Side-chain swaps in a minibinder against a T9SS type A sorting domain

The target was the T9SS type A sorting domain-containing protein from a Gemmatimonadota bacterium.

Target sequence, possibly one domain of the protein: MFDLLDTEAEETEETEEAVVTAVETFDQASVPQAFSLAQNAPNPFNSNTVIRFALPQPSQVELTIYNLLGQPVAVLAQGPSAAGTFSVRWDGRDQTGRAVTSGVYLYQLRAVEYTEVRKLLLLR

Starting binder: GPKKFFKRALLIQAKYGPFENREDAIEFRRGILKMLERDEEKGADVSELIKIIKEILKALKEGDESKEDELYEKLFELISDEEFQEVLAEV

Co-folded model of the target and the binder:
Amino acid sequence: MFDLLDTEAEETEETEEAVVTAVETFDQASVPQAFSLAQNAPNPFNSNTVIRFALPQPSQVELTIYNLLGQPVAVLAQGPSAAGTFSVRWDGRDQTGRAVTSGVYLYQLRAVEYTEVRKLLLLR
Amino acid sequence: GPKKFFKRALLIQAKYGPFENREDAIEFRRGILKMLERDEEKGADVSELIKIIKEILKALKEGDESKEDELYEKLFELISDEEFQEVLAEV
Repeated sequence: MFDLLDTEAEETEETEEAVVTAVETFDQASVPQAFSLAQNAPNPFNSNTVIRFALPQPSQVELTIYNLLGQPVAVLAQGPSAAGTFSVRWDGRDQTGRAVTSGVYLYQLRAVEYTEVRKLLLLR
Repeated sequence: GPKKFFKRALLIQAKYGPFENREDAIEFRRGILKMLERDEEKGADVSELIKIIKEILKALKEGDESKEDELYEKLFELISDEEFQEVLAEV
């Protein structure tokens, strides 16, 4: 299941009140200047972590969790995306919804010619 | 037995995994190598893993499937070691 955002933040009263002024300008230029893949946060994580990435242009995106052997665990994002900054949540579950074991996992972003791999630590 | 079958299936899947072609597998392994080299610069004791990944890259480029299978077994043994997983987690 693909989830690009902290969508729920938009619905809070704080979001409407403080955000009207701060968040709409939070994005200054609206479009990132370069591709990037951030370290997930929290890391380590127990139940949920957020992976952020930036696209300076519309891109075909694939964000996938792998184990250390290179086997895919979960596809967190796949398909066409607009330019922008995105957040994707991972709940430490594989494609079948089963919780994976504690340990180090890898996440890879592929977007056009940009590719980057980082590691994360799941602690249960 | 079942244990041997599962190990072989895991190793076969790990060679190319979800990748449609050899170039994508190489791209993934290069990404891991770059990440590990940064970890090593920060002091992580990951030199043995780096060596295995470099050998896997060479075998992939040469199409040496027998060597690939051997290297994936070595990779599996290393990353299954709890002490080594702690090394990776510290960075």

All structures and outcomes here came from computer prediction, and none was tested at the bench.

The first trial, I79V, was predicted to bind better and became the current lead. Ile79, in the binder's fourth helix, had rested against Leu68 and Leu69 on a target loop, and valine kept both contacts. It may have fitted more comfortably for being one carbon smaller, but the contacts themselves did not explain the gain.

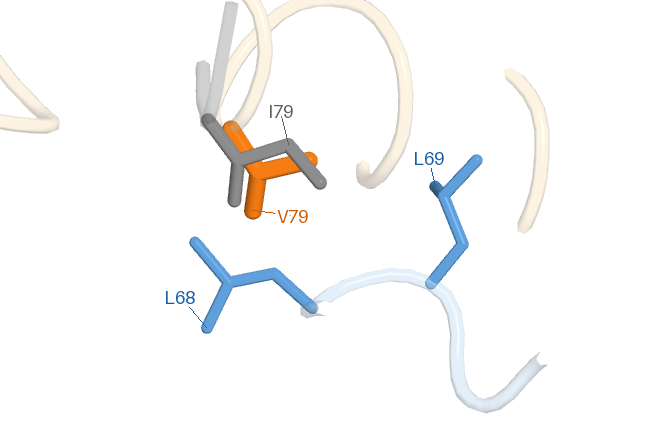
The I79V swap beside target Leu68 and Leu69, with the old side chain gray, the new one orange and target residues blue. Dashes in these pictures mark polar contacts in a single prediction; the description keeps to bonds found in a majority of the models.

Trial 2 combined D24Q and L88K and was predicted to bind far worse. In the current lead, binder Asp24 formed a salt bridge with target Arg110, while Leu88 in the fifth helix lay against target Leu68 and made a backbone hydrogen bond to target Lys119. The variant could not be placed reliably on the target. Putting a positive charge near a leucine and another lysine was a plausible cause, though either swap could have contributed.

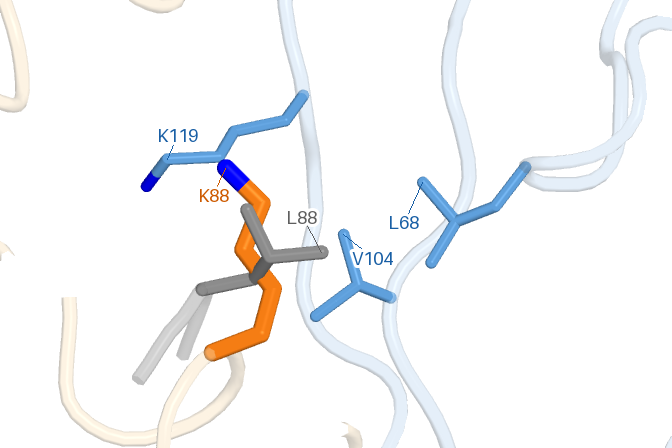
L88K with target Leu68, Val104 and Lys119.

With P18I and M35I, trial 3 was predicted to bind worse. At binder loop position 18, isoleucine kept proline's contact with target Pro72 but lost Tyr66. In the second helix, Met35 had stretched across target Leu106, Val117, Arg118 and Lys119, and the shorter, branched isoleucine missed Leu106. Binder Arg38 also lost its salt bridge to target Glu116. Any of these losses might have mattered, and both swaps were dropped.

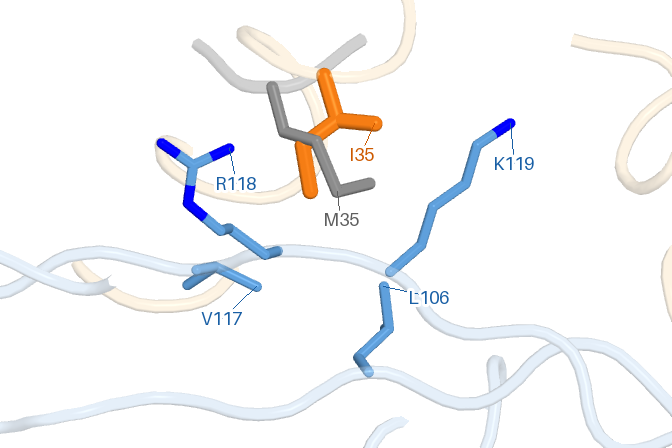
M35I with target Leu106, Val117, Arg118 and Lys119.

Trial 4, A44L with F76Y, gave better predicted binding and took over as the current lead. Binder Ala44, in a loop, had made no lasting contact, and leucine just grazed target Lys119. Tyr76 sat against target Leu69 as phenylalanine had, so the fourth helix kept an aromatic ring there. Binder Pro18 meanwhile slipped off target Pro72. These small shifts did not reveal which swap helped.

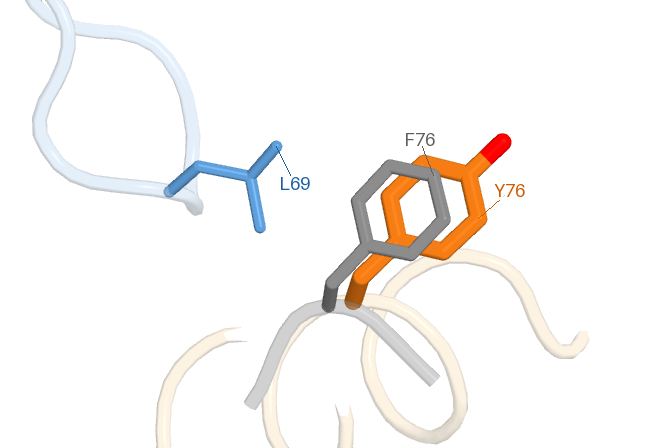
F76Y next to target Leu69.

Predicted binding was far worse for F28A and I32V in trial 5. Both swaps shrank side chains on the binder's second helix. Phe28 had covered target Tyr66, Gly70 and Gln108, whereas alanine only brushed Gln108 and Val117. Ile32 had pressed on target Leu106, which valine hardly reached. The pair probably left a hollow over the target's strands, and a new hydrogen bond from binder Glu27 to target Thr115 and the return of the Pro18 contact did not compensate.

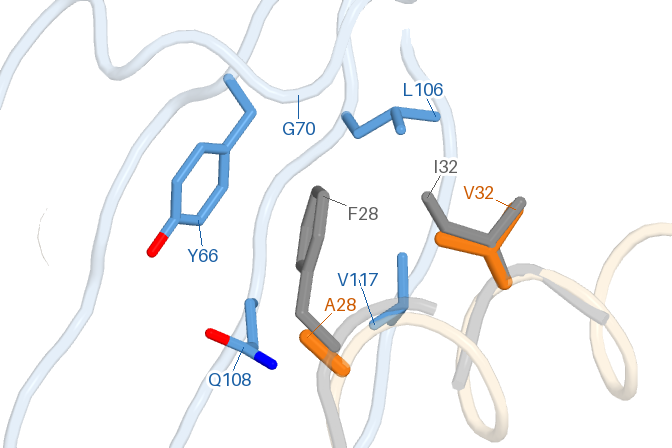
F28A and I32V facing target Tyr66, Gly70, Leu106, Gln108 and Val117.

Trial 6 paired P18G with D24Q, was predicted to bind better, and became the current lead. Binder Pro18 had no stable contact by then, and the more flexible glycine came lightly against target Tyr66 and Pro72. Gln24 gave up the salt bridge but still lay against target Arg110. Neither swap could be credited alone, yet the salt bridge was evidently dispensable here, which made L88K the likelier problem in trial 2.

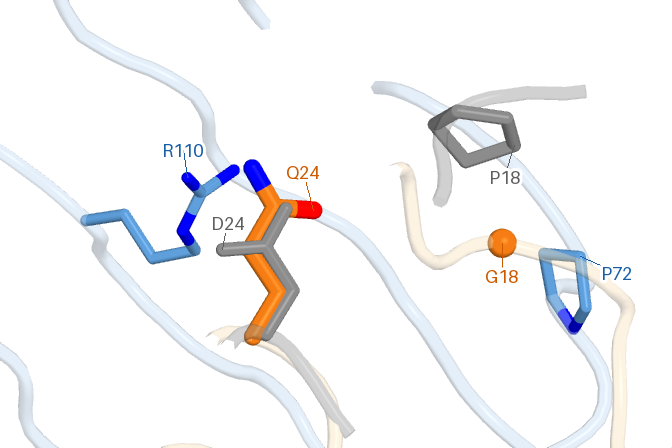
P18G and D24Q with target Pro72 and Arg110, the old binder superimposed on the new pose.

R38H and L75Y, in trial 7, left predicted binding about the same and were not kept. Binder Arg38 had paired with target Glu116 while sitting near the positive Arg118, so histidine, which made no lasting contact, shed both an attraction and a repulsion. In the fourth helix, Tyr75 traded leucine's contact with target Leu69 for a hydrogen bond to the Leu68 backbone. Binder Val79 also let go of Leu69, and binder Arg29 lost its hydrogen bond to that residue's backbone. Gains and losses may have cancelled.

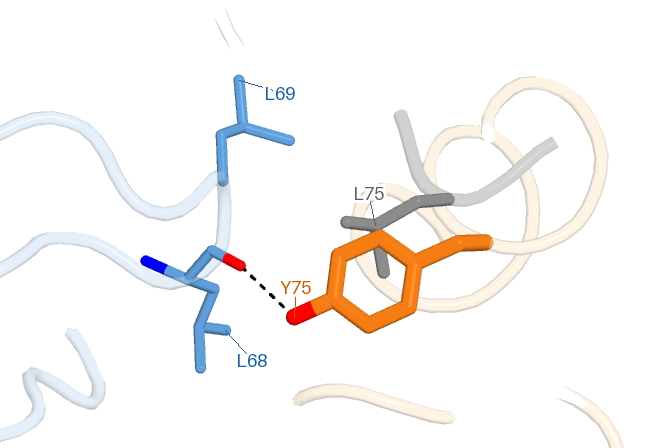
L75Y beside target Leu68 and Leu69.

Trial 8 tested G17A and F19L and was predicted to bind about as well as the current lead, which stayed in place. In the binder's first loop, alanine's methyl group firmed up a faint contact with target Pro72. Leu19 only skimmed target Tyr66 and Gln108, where phenylalanine had sat solidly on Tyr66. Binder Phe28 also picked up target Val117, so a little packing seemed to have moved from one spot to another.

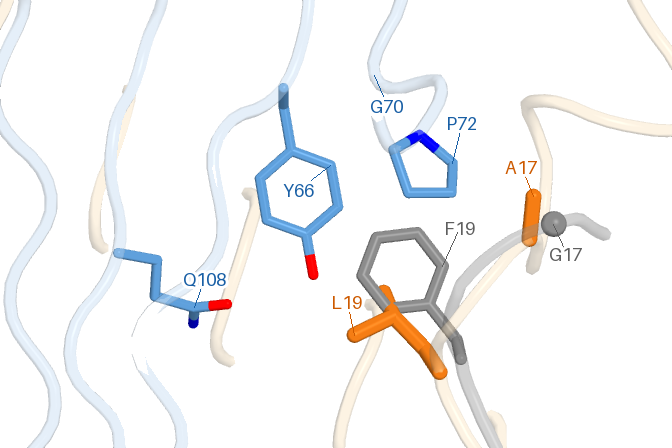
G17A and F19L with target Tyr66, Gly70, Pro72 and Gln108.

The swaps in trial 9, F28M and L44F, were predicted to make binding far worse. Binder Met28 still reached target Tyr66 and Gln108, and exchanged Gly70 for Leu106. Phe44 lost leucine's light touch on target Lys119, and binder Glu90 lost a backbone hydrogen bond to the same lysine, while binder Leu10 gained target Gln71. A flexible methionine may have been a poor substitute for a flat, rigid ring, although the loop swap could have shared the blame.

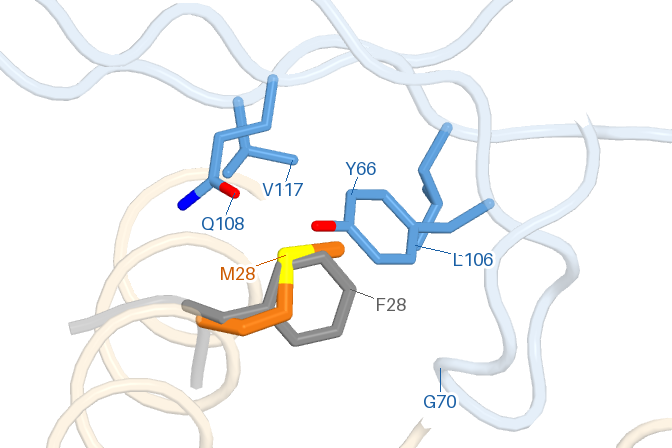
F28M with target Tyr66, Gly70, Leu106, Gln108 and Val117.

Trial 10, R29N plus L88Y, was also predicted to bind far worse. Asparagine in the binder's second helix did not reproduce Arg29's hydrogen bond to the target Leu69 backbone, presumably being too short. Tyr88 kept leucine's interactions and added packing against target Val104 and Lys119, but binder Glu90 lost its backbone bond to Lys119. The larger ring may have displaced the binder's tail, so the extra contact was not necessarily a better fit.

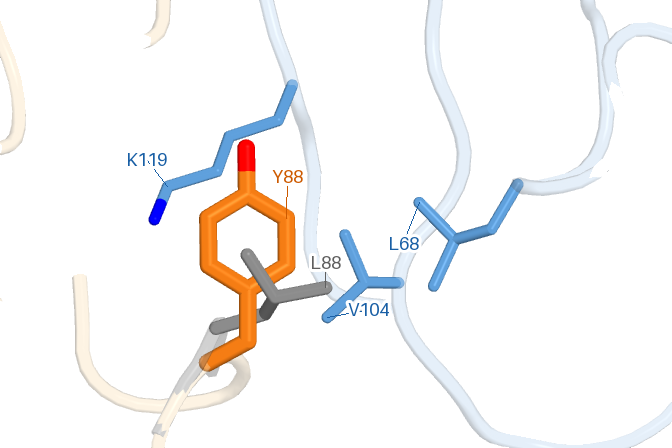
L88Y with target Leu68, Val104 and Lys119.

K51E alone, in trial 11, made no real difference to predicted binding and was not carried forward. Position 51 lay in the binder's third helix, and neither lysine nor glutamate engaged the target. A charge reversal away from the interface apparently had little to act on.

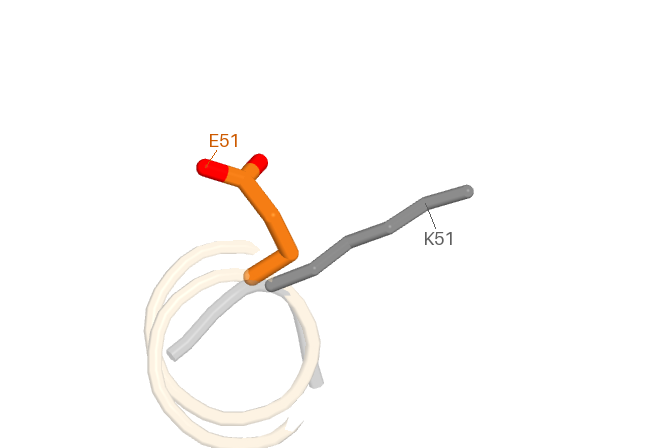
K51E, with no target residue near enough to draw.

For trial 12, L75H and V79I, the prediction was worse binding. Binder Leu75 had rested on target Leu69, while the more polar histidine only grazed Leu68, and the Arg29 hydrogen bond to Leu69 disappeared. Ile79 touched both target leucines as valine had, and binder Phe28 gained target Val117. Restoring isoleucine undid the helpful swap from trial 1, so the decline could not be pinned on histidine alone.

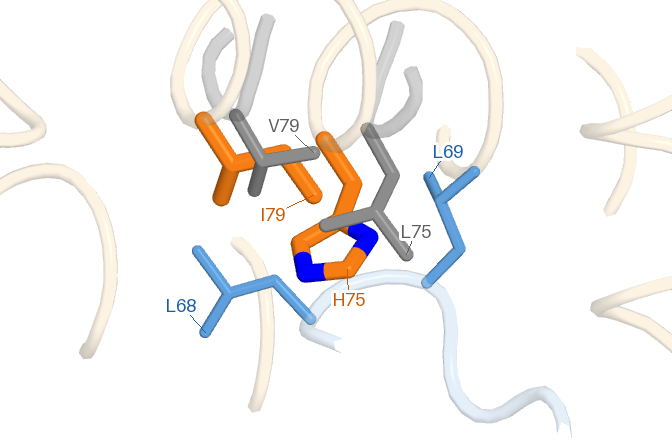
V79I and L75H beside target Leu68 and Leu69.

Trial 13 made the neighboring swaps F28T and R29I and was predicted to bind far worse. Binder Thr28 kept contact with target Tyr66 and Gln108, even hydrogen bonding to Gln108, but no longer covered Gly70. Isoleucine had no side-chain donor to replace Arg29's bond to the target Leu69 backbone. The new polar contact apparently could not make up for losing the ring and the arginine together.

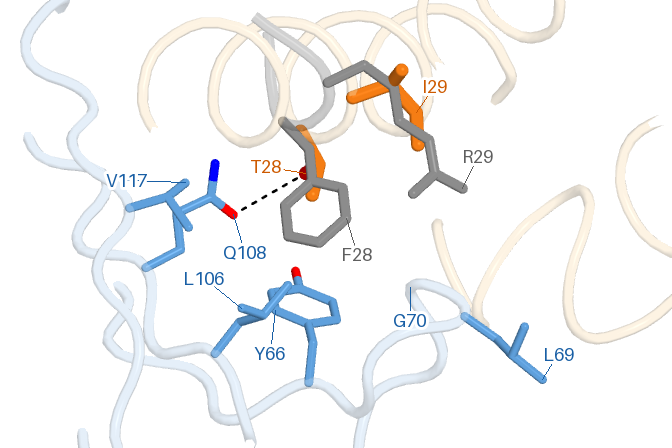
F28T and R29I with target Tyr66, Leu69, Gly70, Leu106, Gln108 and Val117.

R29L with E90R, in trial 14, was predicted to bind worse. Binder Leu29 lost the hydrogen bond to target Leu69 and found no other partner, although Phe28 gained target Val117. Near the binder's C-terminus, Arg90 kept glutamate's backbone bond to target Lys119. That pointed toward position 29, though a new positive charge near the target lysine might also have hurt.

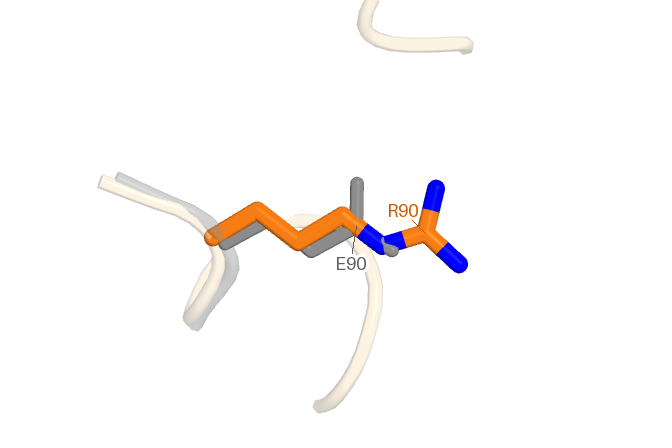
E90R, shown with no target residue within drawing range.

Predicted binding held roughly level in trial 15, with R38V and E90D, and the current lead stayed. Binder Val38 lost the salt bridge to target Glu116 along with the unfavorable approach to Arg118. Asp90 stayed loosely beside target Lys119 without the backbone bond. As in trial 7, Arg38 looked replaceable, perhaps because its attraction and repulsion offset each other.

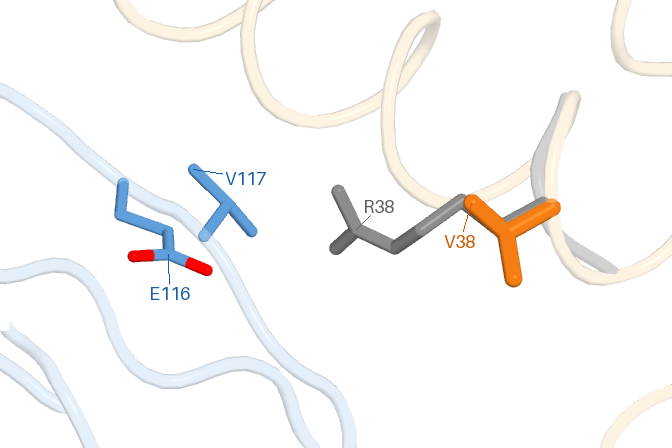
R38V near target Glu116 and Val117.

Trial 16, Q13H and V91N, was predicted to bind much as before and was set aside. Gln13 in the binder's first helix had leaned on target Gln71, and histidine lost that contact. The binder's last residue had brushed target Asn43 and Lys119 as valine, and only Asn43 as asparagine. These contacts seemed to contribute little.

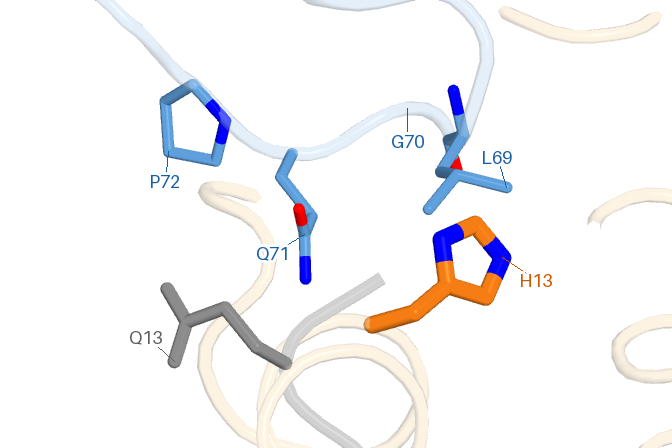
Q13H with target Leu69, Gly70, Gln71 and Pro72.

G31M and Q85V together, in trial 17, were predicted to bind far worse. Binder Gly31 in the second helix had just met target Val117, and methionine pressed against both Val117 and Thr115. In the fifth helix, Val85 kept glutamine's faint contact with target Val104 and added one with Leu68. The added contacts did not explain the drop. One possibility was that glycine let the helix lie close to the target strand and methionine wedged it away.

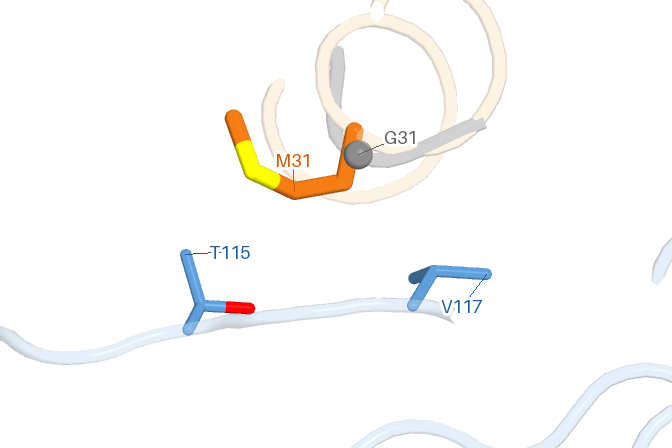
G31M against target Thr115 and Val117.

Trial 18 introduced K4E and Y72F, was predicted to bind better, and became the current lead. Binder position 4, in the first helix, stayed clear of the target. In the fourth helix, Tyr72 had made no lasting contact, while phenylalanine lightly met target Leu69. Binder Leu11 also closed onto Leu69 as Val79 left it, and Phe28 gained target Val117. Removing the hydroxyl may have made a greasier pocket for Leu69, but an effect of the charge reversal could not be excluded.

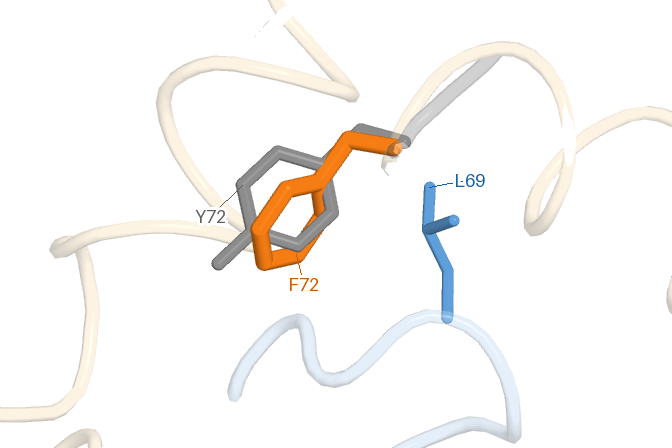
Y72F next to target Leu69.

With R29E and L75F, trial 19 was predicted to bind far worse. Glutamate could not donate the hydrogen bond that binder Arg29 had made to the target Leu69 backbone. Phe75 shifted from target Leu69 to Leu68, and binder Leu11 lost Leu69 too. Binder Arg38 gained a hydrogen bond to the target Val117 backbone, but the loosened hold on Leu69 probably outweighed it.

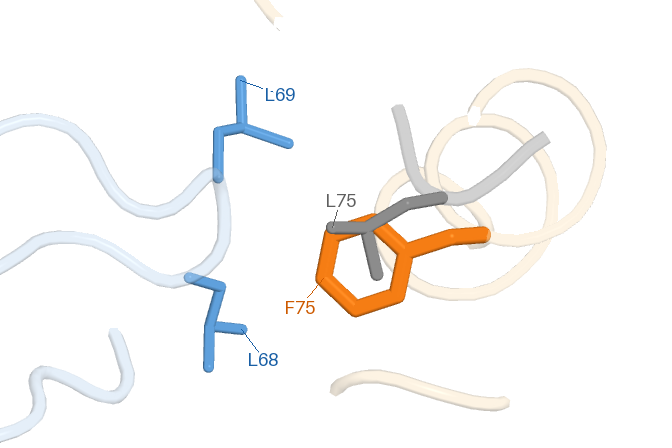
L75F beside target Leu68 and Leu69.

The best design overall came from trial 18 and carried K4E, P18G, D24Q, A44L, Y72F, F76Y and I79V. It was predicted to bind far better than the starting binder, with a confidently modelled interface.

Final binder: GPKEFFKRALLIQAKYGGFENREQAIEFRRGILKMLERDEEKGLDVSELIKIIKEILKALKEGDESKEDELFEKLYELVSDEEFQEVLAEV

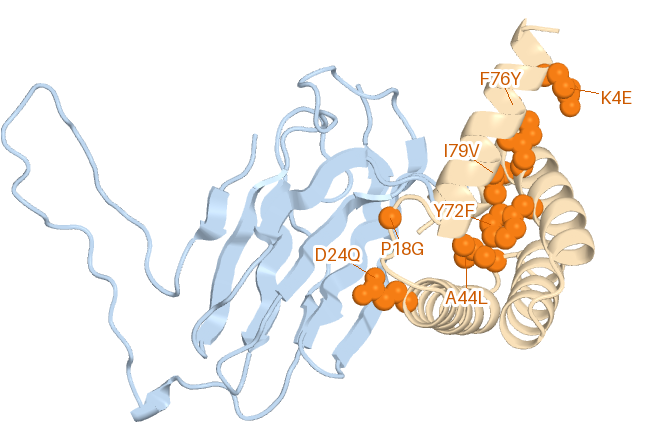
The whole final complex, with the target pale blue, the binder pale orange and the side chains that differ from the start as orange spheres.

Taken together, the predictions favored a snug hydrophobic enclosure for the target's Leu68 and Leu69 loop. Binder Leu11, Ala14, Leu75 and Tyr76 surrounded Leu69, with Phe72 at the edge, while Val79 and Leu88 met Leu68. Valine was preferred to isoleucine at 79, the only gain traced to a single swap. Leucine was the safest choice at 88, where lysine and tyrosine each appeared in much poorer designs. The predictions also favored Arg29 as a long hydrogen-bond donor to the Leu69 backbone. Every design that replaced it fared worse, though each carried a second swap, and trial 7 lost the bond without an overall penalty.

Over the target's strands, the predictions favored an aromatic Phe28 spanning Tyr66, Gly70, Gln108 and Val117, a full-sized Ile32 on Leu106, a long Met35 reaching from Leu106 to Lys119, and room left by Gly31. These preferences also rested on paired swaps. Binder Asp39 kept its salt bridge to target Lys119 but was never varied, whereas the bridges to target Arg110 and Glu116 appeared optional. The moves to avoid, by these predictions, were giving up the ring at 28, shortening the hydrophobic side chains of the second helix, removing Arg29, and adding charge at 88 or bulk at 31 or 88.